Side-chain changes in a nanobody modelled against a DUF2282 protein

The nanobody covers a patch of helices and adjoining loops on a DUF2282 domain-containing protein from Legionellales, a surface that mixes methionines and other nonpolar side chains with lysines and exposed backbone. All structures and effects on binding described here come from computer prediction, and none is measured.

Target sequence: MNKFTAVFAVLTLTVSASVSANPCMSIAQACMKEGYYKGGNTVGKGLIEDCVMPVVSKSKTLPNTAFSDSDLANCGAVLKNKMP

Starting nanobody: QVQLVESGGGSVQAGGSLRLSCAASGQISSFLEFGWFRQAPGKEREGVAALIISVGRAYYADSVKGRFTVSLDNAKNTVYLQMNSLKPEDTALYYCAAWRLKDDIYTRDTDFDYWGQGTQVTVSA

Computed backbone of the complex, before any changes:
Amino acid sequence: MNKFTAVFAVLTLTVSASVSANPCMSIAQACMKEGYYKGGNTVGKGLIEDCVMPVVSKSKTLPNTAFSDSDLANCGAVLKNKMP
Amino acid sequence: QVQLVESGGGSVQAGGSLRLSCAASGQISSFLEFGWFRQAPGKEREGVAALIISVGRAYYADSVKGRFTVSLDNAKNTVYLQMNSLKPEDTALYYCAAWRLKDDIYTRDTDFDYWGQGTQVTVSA
């Protein structure tokens, strides 16, 4: 019996590094469907500050959406790295 | 590389109309949003109108609601700003701007990936 047959478990962990180039995409698009847009901050409809960020921090939910905790965390990491 | 070119600016009497054009060099369907901005001398640049491409909805600053209309011509790869009932306070350099989710997502709502060079609108009393 070959003791090296457990190789499959290691390969699944290495594939997790293939995160999409913009993990905020589905969140931003859901926000836009709800009336948030870039340039809307002066009327409380800013895409990032009034929708994407609150959704990522779980202080806001959007109708007809189901984001996983990893979706939120991946987008949150991108926003944190881009913040001045 | 996307380029945005504004045209249609000029001088007009108060109460008059102008139509601005923003021609895009890339396919307009690849963008999430087009925005119109303006900057008067000595003032900060402000958002005037936005068009959300994927849902076909338009949004306006309170100061221009009911007077300005944004529209899209996909065949010409062009976004328009129809400006009616113009007032002297509408005098400004007008810019179009656009962004795509494929590009970096900026944290400030006034930061766009692509900007035109601007077109001057002057409204005399």

Numbering runs sequentially along each chain and follows no antibody scheme. Every change is in one of the nanobody's binding loops, CDR1 to CDR3, and each mutant is made from, and compared with, the best design so far.

Mutant 1 changes L to F at position 101 and R to L at position 108, both in CDR3. Predicted affinity is about the same, so the starting design stays. The phenylalanine keeps the leucine's contact with target M25 and trades N22 for A28. Position 108 still hydrogen bonds to target K38 through its backbone, an interaction that needs no arginine side chain.

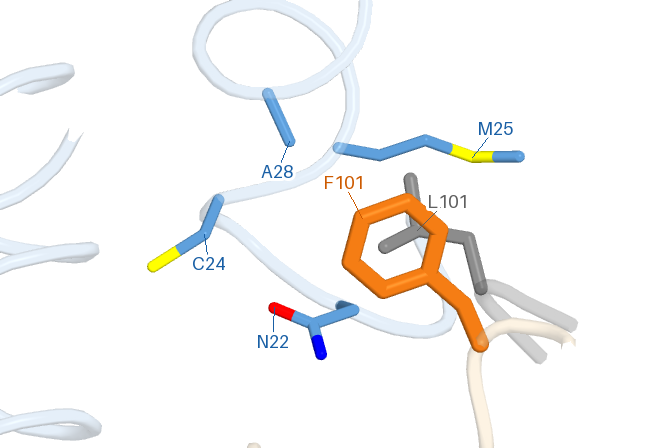
L to F at position 101 beside target N22, C24, M25 and A28, with the old side chain gray, the new one orange and target residues blue. These views use one predicted model apiece and draw its polar contacts as dashes; the text goes by what most predictions agree on, which may be fewer bonds.

Mutant 2 has T to Y at position 107 and D to Q at position 109, in CDR3. Computed binding hardly moves, and neither change is kept. The threonine lies against target K82 and M83, whereas the tyrosine meets V78, L79 and K82 and hydrogen bonds to N22. The glutamine removes a negative charge near target E49 and keeps the backbone pairing with G39, but loses the aspartate's hydrogen bonds to the backbone of L47 and I48. Gains and losses may cancel.

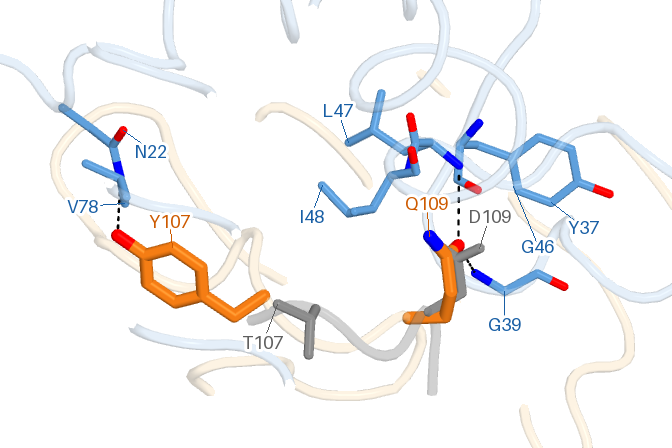
D to Q at position 109 and T to Y at position 107, with target N22, G39, L47, I48 and V78.

Mutant 3 combines I to L at position 28 in CDR1 with Y to P at position 106 in CDR3. It comes out level in the prediction and is set aside. Neither side chain at position 28 holds a lasting contact with the target. The proline rests against target K38, where the tyrosine only brushes K38 and I48, but this closer fit brings no evident benefit here.

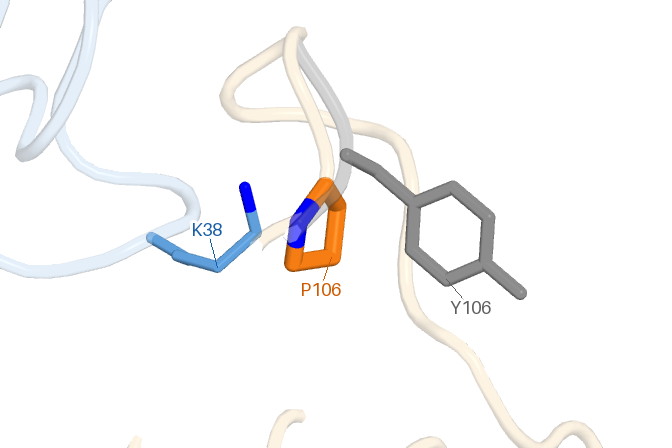
Y to P at position 106 next to target K38.

In mutant 4, CDR3 carries L to F at position 101 and T to G at position 107. Predicted affinity is essentially unchanged, and the starting design remains. The phenylalanine adds target A28 to the leucine's contacts with N22 and M25. Glycine gives up the threonine's hold on target K82 and M83, while nanobody Y106 now meets target C24 and hydrogen bonds to N22. The loop seems to redistribute its contacts without net gain.

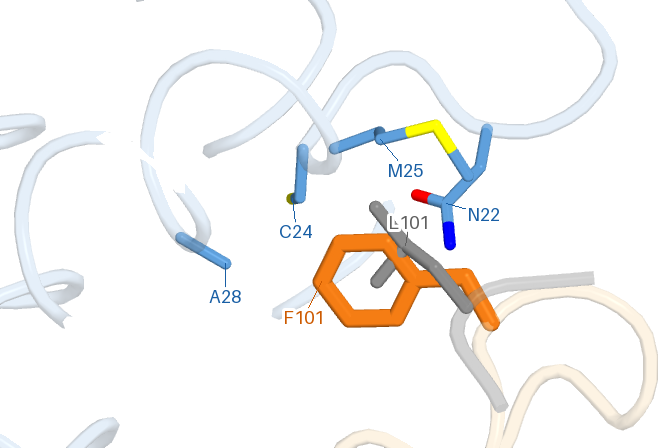
L to F at position 101 among target N22, C24, M25 and A28.

Mutant 5 pairs Y to P at position 106 with F to L at position 112, in CDR3. Predicted affinity increases, making this the best design so far. The proline again rests on target K38 and now also hydrogen bonds to it through the backbone, while the leucine maintains the phenylalanine's contact with that lysine. A stiffer loop and a smaller neighbor may seat K38 better. Since the proline brings no gain in mutant 3, it cannot take the credit alone.

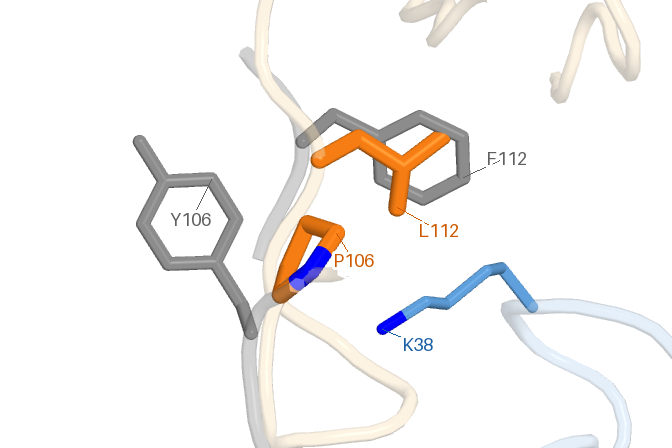
Y to P at position 106 and F to L at position 112 around target K38.

Mutant 6 introduces L to I at position 32 in CDR1 and L to Q at position 101 in CDR3. Computed binding stays about where it is, and mutant 5 is retained. The isoleucine keeps target M32 and picks up M25, which position 101 releases on becoming polar. Nanobody Y59 also gains a hydrogen bond to the backbone of target M32. One loop apparently covers M25 in place of the other.

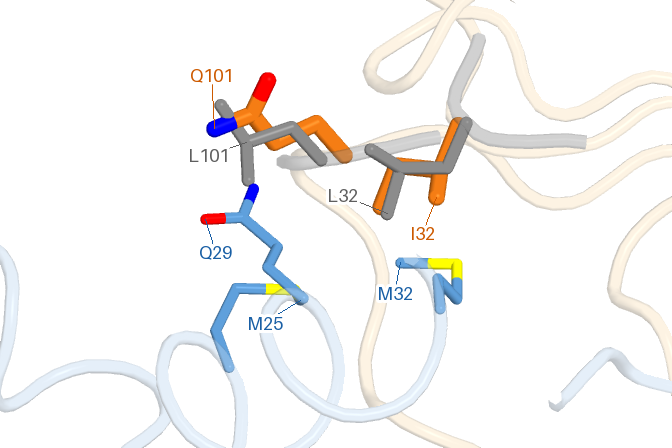
L to I at position 32 and L to Q at position 101, with target M25, Q29 and M32.

Mutant 7 changes I to F at position 52 in CDR2 and D to E at position 109 in CDR3. Predicted affinity decreases sharply, and both changes are dropped. No reliable binding arrangement emerges, so only the old contacts offer clues. The isoleucine sits against target M32 and Y37, where a ring may be too bulky. The aspartate hydrogen bonds to the backbone of target L47, I48 and E49, and a longer side chain could misplace its carboxylate.

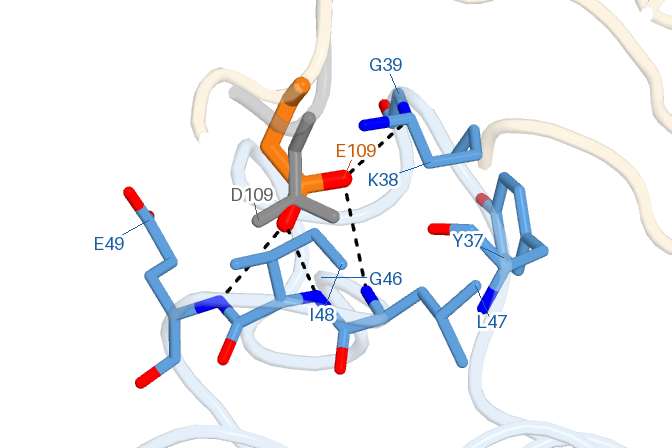
D to E at position 109, with target G39, G46, L47, I48 and E49.

Mutant 8, with Y to I at position 59 in CDR2 and I to M at position 105 in CDR3, comes out behind in the prediction and is discarded. Its placement on the target is uncertain. In the parent, the tyrosine lies against target G35 and Y37, and the isoleucine against C24. Losing a flat ring at one site or gaining a flexible chain at the other could loosen the fit.

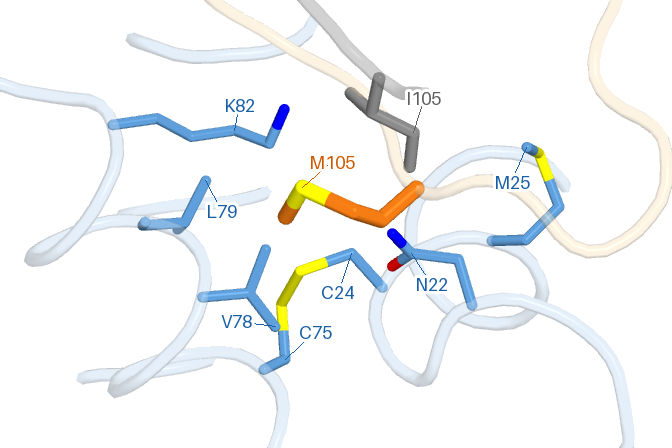
I to M at position 105, laid onto the earlier design's pose, near target N22, C24, M25 and K82.

Mutant 9 makes T to S at position 107 and R to H at position 108, in CDR3. Predicted affinity is lower, so mutant 5 stands. The serine keeps target K82 but loses M83. Positions 108 and 106 both lose their backbone hydrogen bonds to target K38, although nanobody L32 gains contact with target M25. As leucine preserves the bond from position 108 in mutant 1, a shifted loop is a likelier cause than the missing arginine charge.

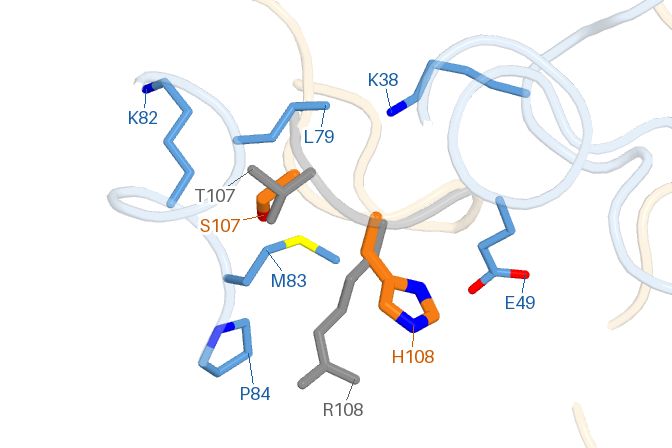
T to S at position 107 and R to H at position 108, with target K38, E49, K82 and M83.

Mutant 10 carries V to Y at position 55 in CDR2, plus R to G at position 100 and T to G at position 107 in CDR3. Together these are predicted to boost binding, and all are carried forward. The valine touches target K33, while the larger tyrosine spans M32 and K33. Position 100 has no persistent target contact before or after. G107 only grazes target K82 and M83, but nanobody R108 moves against M83, and nanobody I52 leaves target Y37. Wider coverage of the helix or a freer CDR3 may explain the gain, though no change is isolated.

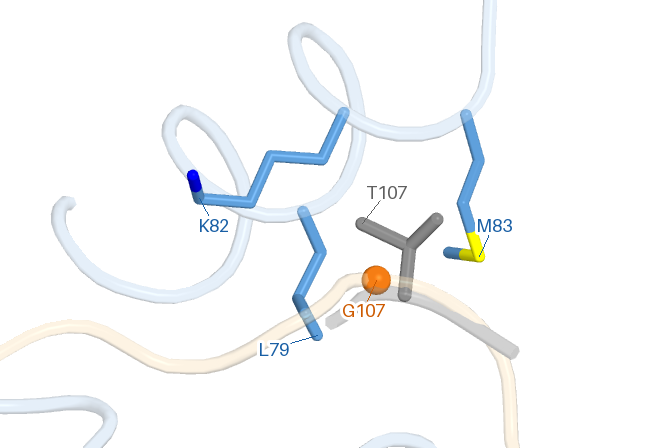
T to G at position 107 facing target L79, K82 and M83.

Mutant 11 has L to R at position 32 in CDR1, with D to E at position 104 and D to G at position 109 in CDR3. Computed binding goes down steeply, and mutant 10 is retained. The complex is too uncertain to read. The arginine puts a charge where leucine meets target Q29 and M32, the glutamate lengthens the salt-bridge partner of target K82, and the glycine removes the carboxylate that bonds to the target backbone from L47 to E49. Any of these could contribute.

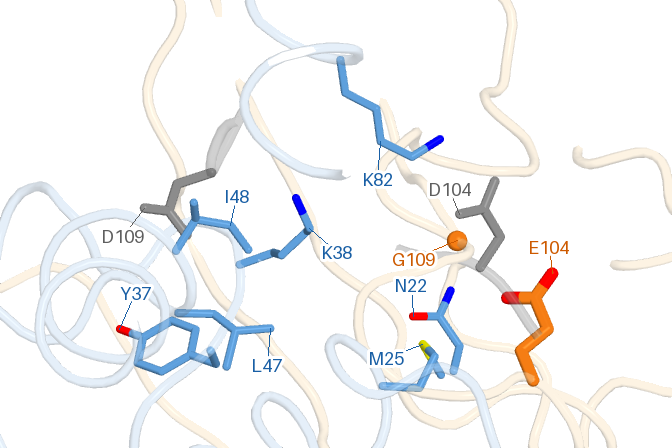
D to G at position 109 and D to E at position 104, laid onto the earlier design's pose, with target K38, L47, I48 and K82.

Mutant 12 changes I to V at position 52 in CDR2 and D to E at position 111 in CDR3. It comes out ahead in the prediction and becomes the best design so far. The valine touches target M32 just as the isoleucine does, and position 111 keeps its backbone hydrogen bond to target K38. These unchanged contacts do not explain the improvement.

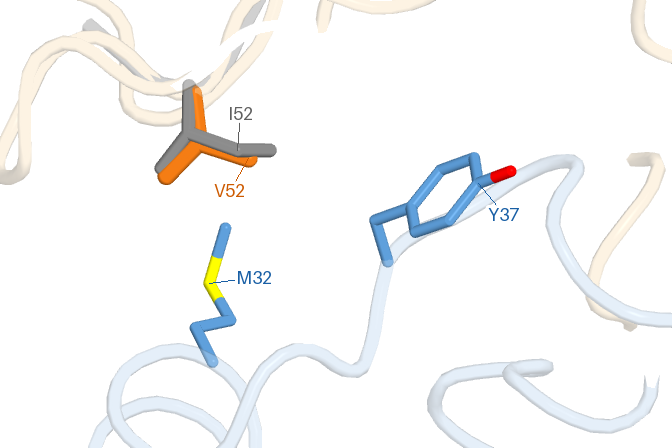
I to V at position 52 beside target M32 and Y37.

Mutant 13 combines Y to F at position 59 in CDR2 with D to G at position 104 in CDR3. Predicted affinity decreases, and the pair is rejected. The phenylalanine preserves the ring's contacts with target G35 and Y37. The glycine exchanges the salt bridge to target K82 for a backbone hydrogen bond to N22. Nanobody L32 gains target M25, but nanobody P106 loses its hydrogen bond to target K38. The CDR3 losses are the more visible explanation, although the missing hydroxyl may also matter.

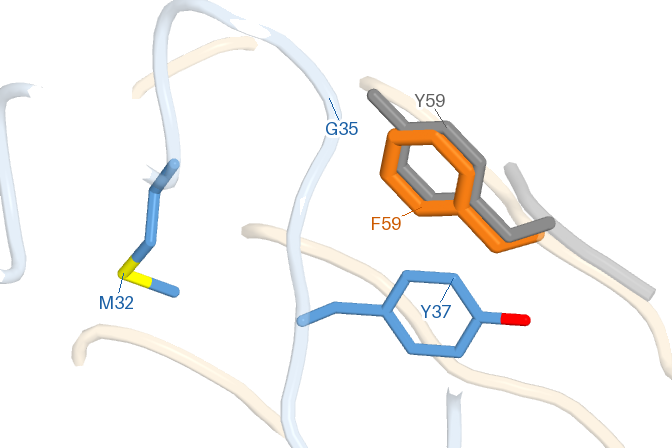
Y to F at position 59 against target M32, G35 and Y37.

Mutant 14 brings E to Y at position 33 in CDR1, Y to E at position 55 in CDR2 and G to W at position 107 in CDR3. Predicted affinity is much lower, so mutant 12 stays. No dependable structure of the complex results. The original glutamate touches target Y37 and K38 and hydrogen bonds to the K38 backbone, which a bulky ring may be unable to do. Position 55 also loses the ring covering target M32 and K33, and tryptophan may crowd the space near K82 and M83.

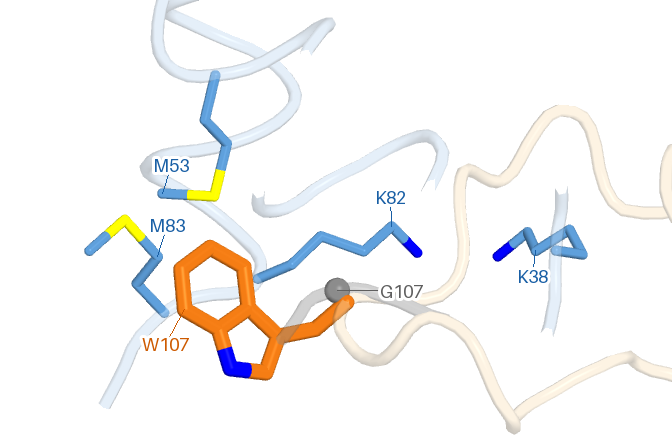
G to W at position 107, with target K38, M53, K82 and M83.

Mutant 15, with Y to T at position 59 in CDR2 and D to Q at position 109 in CDR3, is predicted to diminish binding greatly and is not kept. Its position on the target is unresolved. Threonine probably cannot cover target G35 and Y37 as the tyrosine does. Glutamine at 109 is tolerated in mutant 2, which casts suspicion on position 59 or the combination, though the surrounding design differs.

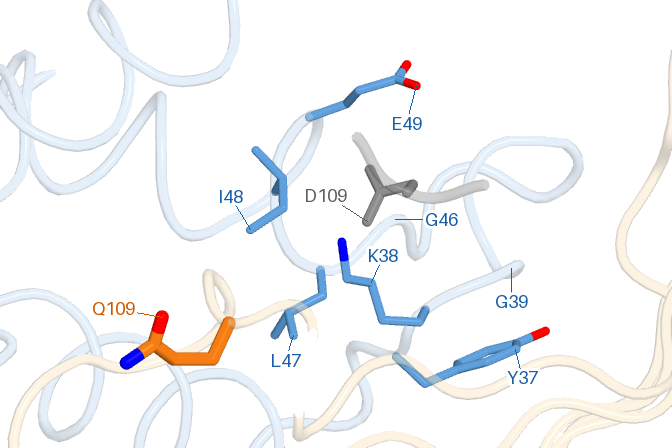
D to Q at position 109, laid onto the earlier design's pose, with target G39, L47, I48 and E49.

Mutant 16 changes D to L at position 103 and T to F at position 110, in CDR3. It comes out far behind in the prediction and is dropped. No trustworthy docked arrangement appears, and the old contacts explain little: the aspartate only skims target A21, N22 and M25, and the threonine skims N41. These polar residues may instead support the loop's shape.

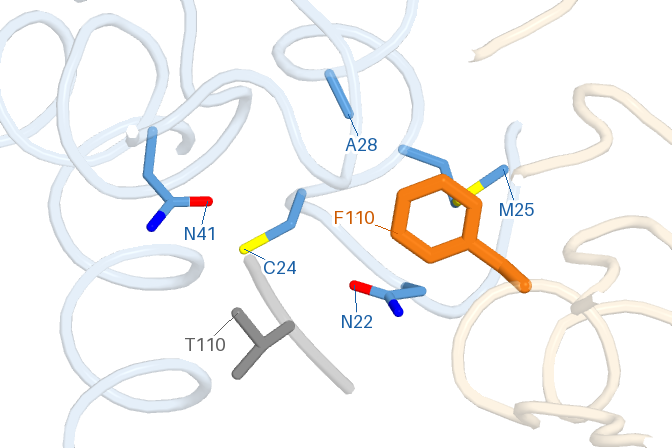
T to F at position 110, laid onto the earlier design's pose, with target N22, M25, A28 and N41.

Mutant 17 pairs Y to R at position 59 in CDR2 with G to L at position 107 in CDR3. Computed binding goes down, leaving mutant 12 in place. The arginine keeps target Y37 but loses G35. The leucine settles against target L79, K82 and M83, where glycine has only glancing contact. The added nonpolar contact either fails to help or is outweighed by the loss of the tyrosine.

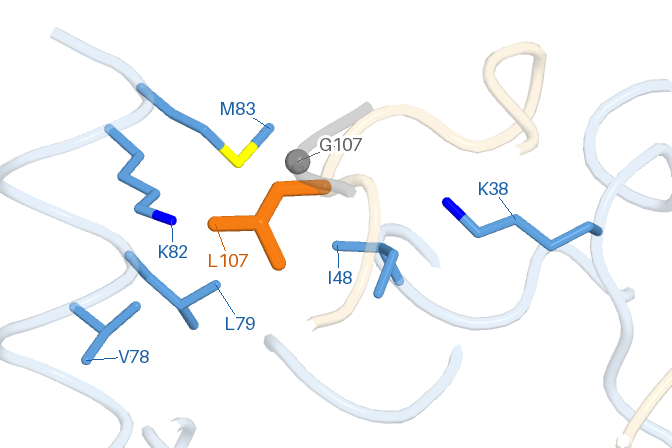
G to L at position 107 among target V78, L79, K82 and M83.

Mutant 18 has Y to F at position 55 in CDR2, with G to R at position 107 and E to K at position 111 in CDR3. Predicted affinity is far lower, and the changes are rejected. The phenylalanine still covers target M32 and K33, and both new basic residues hydrogen bond to target K38 through their backbones. However, nanobody D104 loses its salt bridge to target K82 and nanobody P106 its bond to target K38. Target C24 passes from nanobody I105 to P106, and nanobody L32 gains target M25. Extra positive charge near the target's lysines plausibly displaces CDR3.

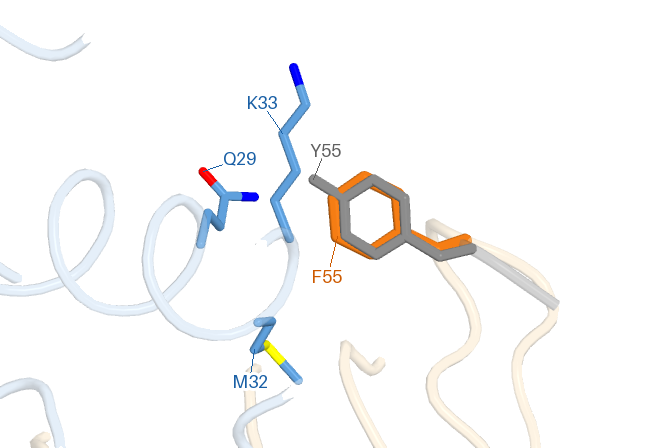
Y to F at position 55 beside target Q29, M32 and K33.

The best design overall is mutant 12, which differs from the start by V52, Y55, G100, P106, G107, E111 and L112. Its predicted affinity is much higher than the starting design's, and its modelled interface is of moderate confidence.

Final nanobody: QVQLVESGGGSVQAGGSLRLSCAASGQISSFLEFGWFRQAPGKEREGVAALVISYGRAYYADSVKGRFTVSLDNAKNTVYLQMNSLKPEDTALYYCAAWGLKDDIPGRDTELDYWGQGTQVTVSA

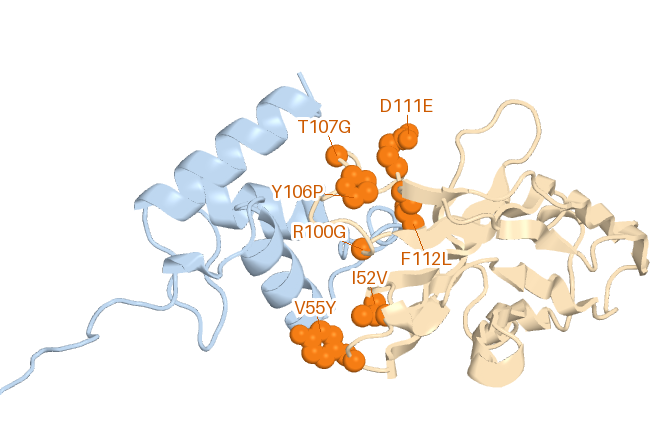
The whole final complex, with the target pale blue, the nanobody pale orange and side chains that differ from the start as orange spheres.

Because the changes come in groups, the preferences at single positions are inferences. The predictions favor a nanobody that surrounds target K38, with E33 bonding to its backbone, W99, P106 and L112 lying against it, and backbone hydrogen bonds from positions 106, 108 and 111. On either side, they favor short acidic side chains: nanobody D109 reaching the target backbone from L47 to E49 despite the nearby like charge, and nanobody D104 pairing with target K82.

Around target M32, the favored residues are modest nonpolar ones at nanobody positions 32 and 52 and a tyrosine at 55. Tyrosine at 59 suits target G35 and Y37, and every mutant replacing it comes out behind in the prediction. Nanobody I105 covers target C24 and M25, while position 101 tolerates both aromatic and polar side chains. Glycine suffices at 107, where filling the space brings no predicted gain. The predictions argue against adding positive charge to CDR3 near the target's lysines, making its polar positions 103 and 110 hydrophobic together, or accepting new contacts at the expense of the bonds to target K38 and K82.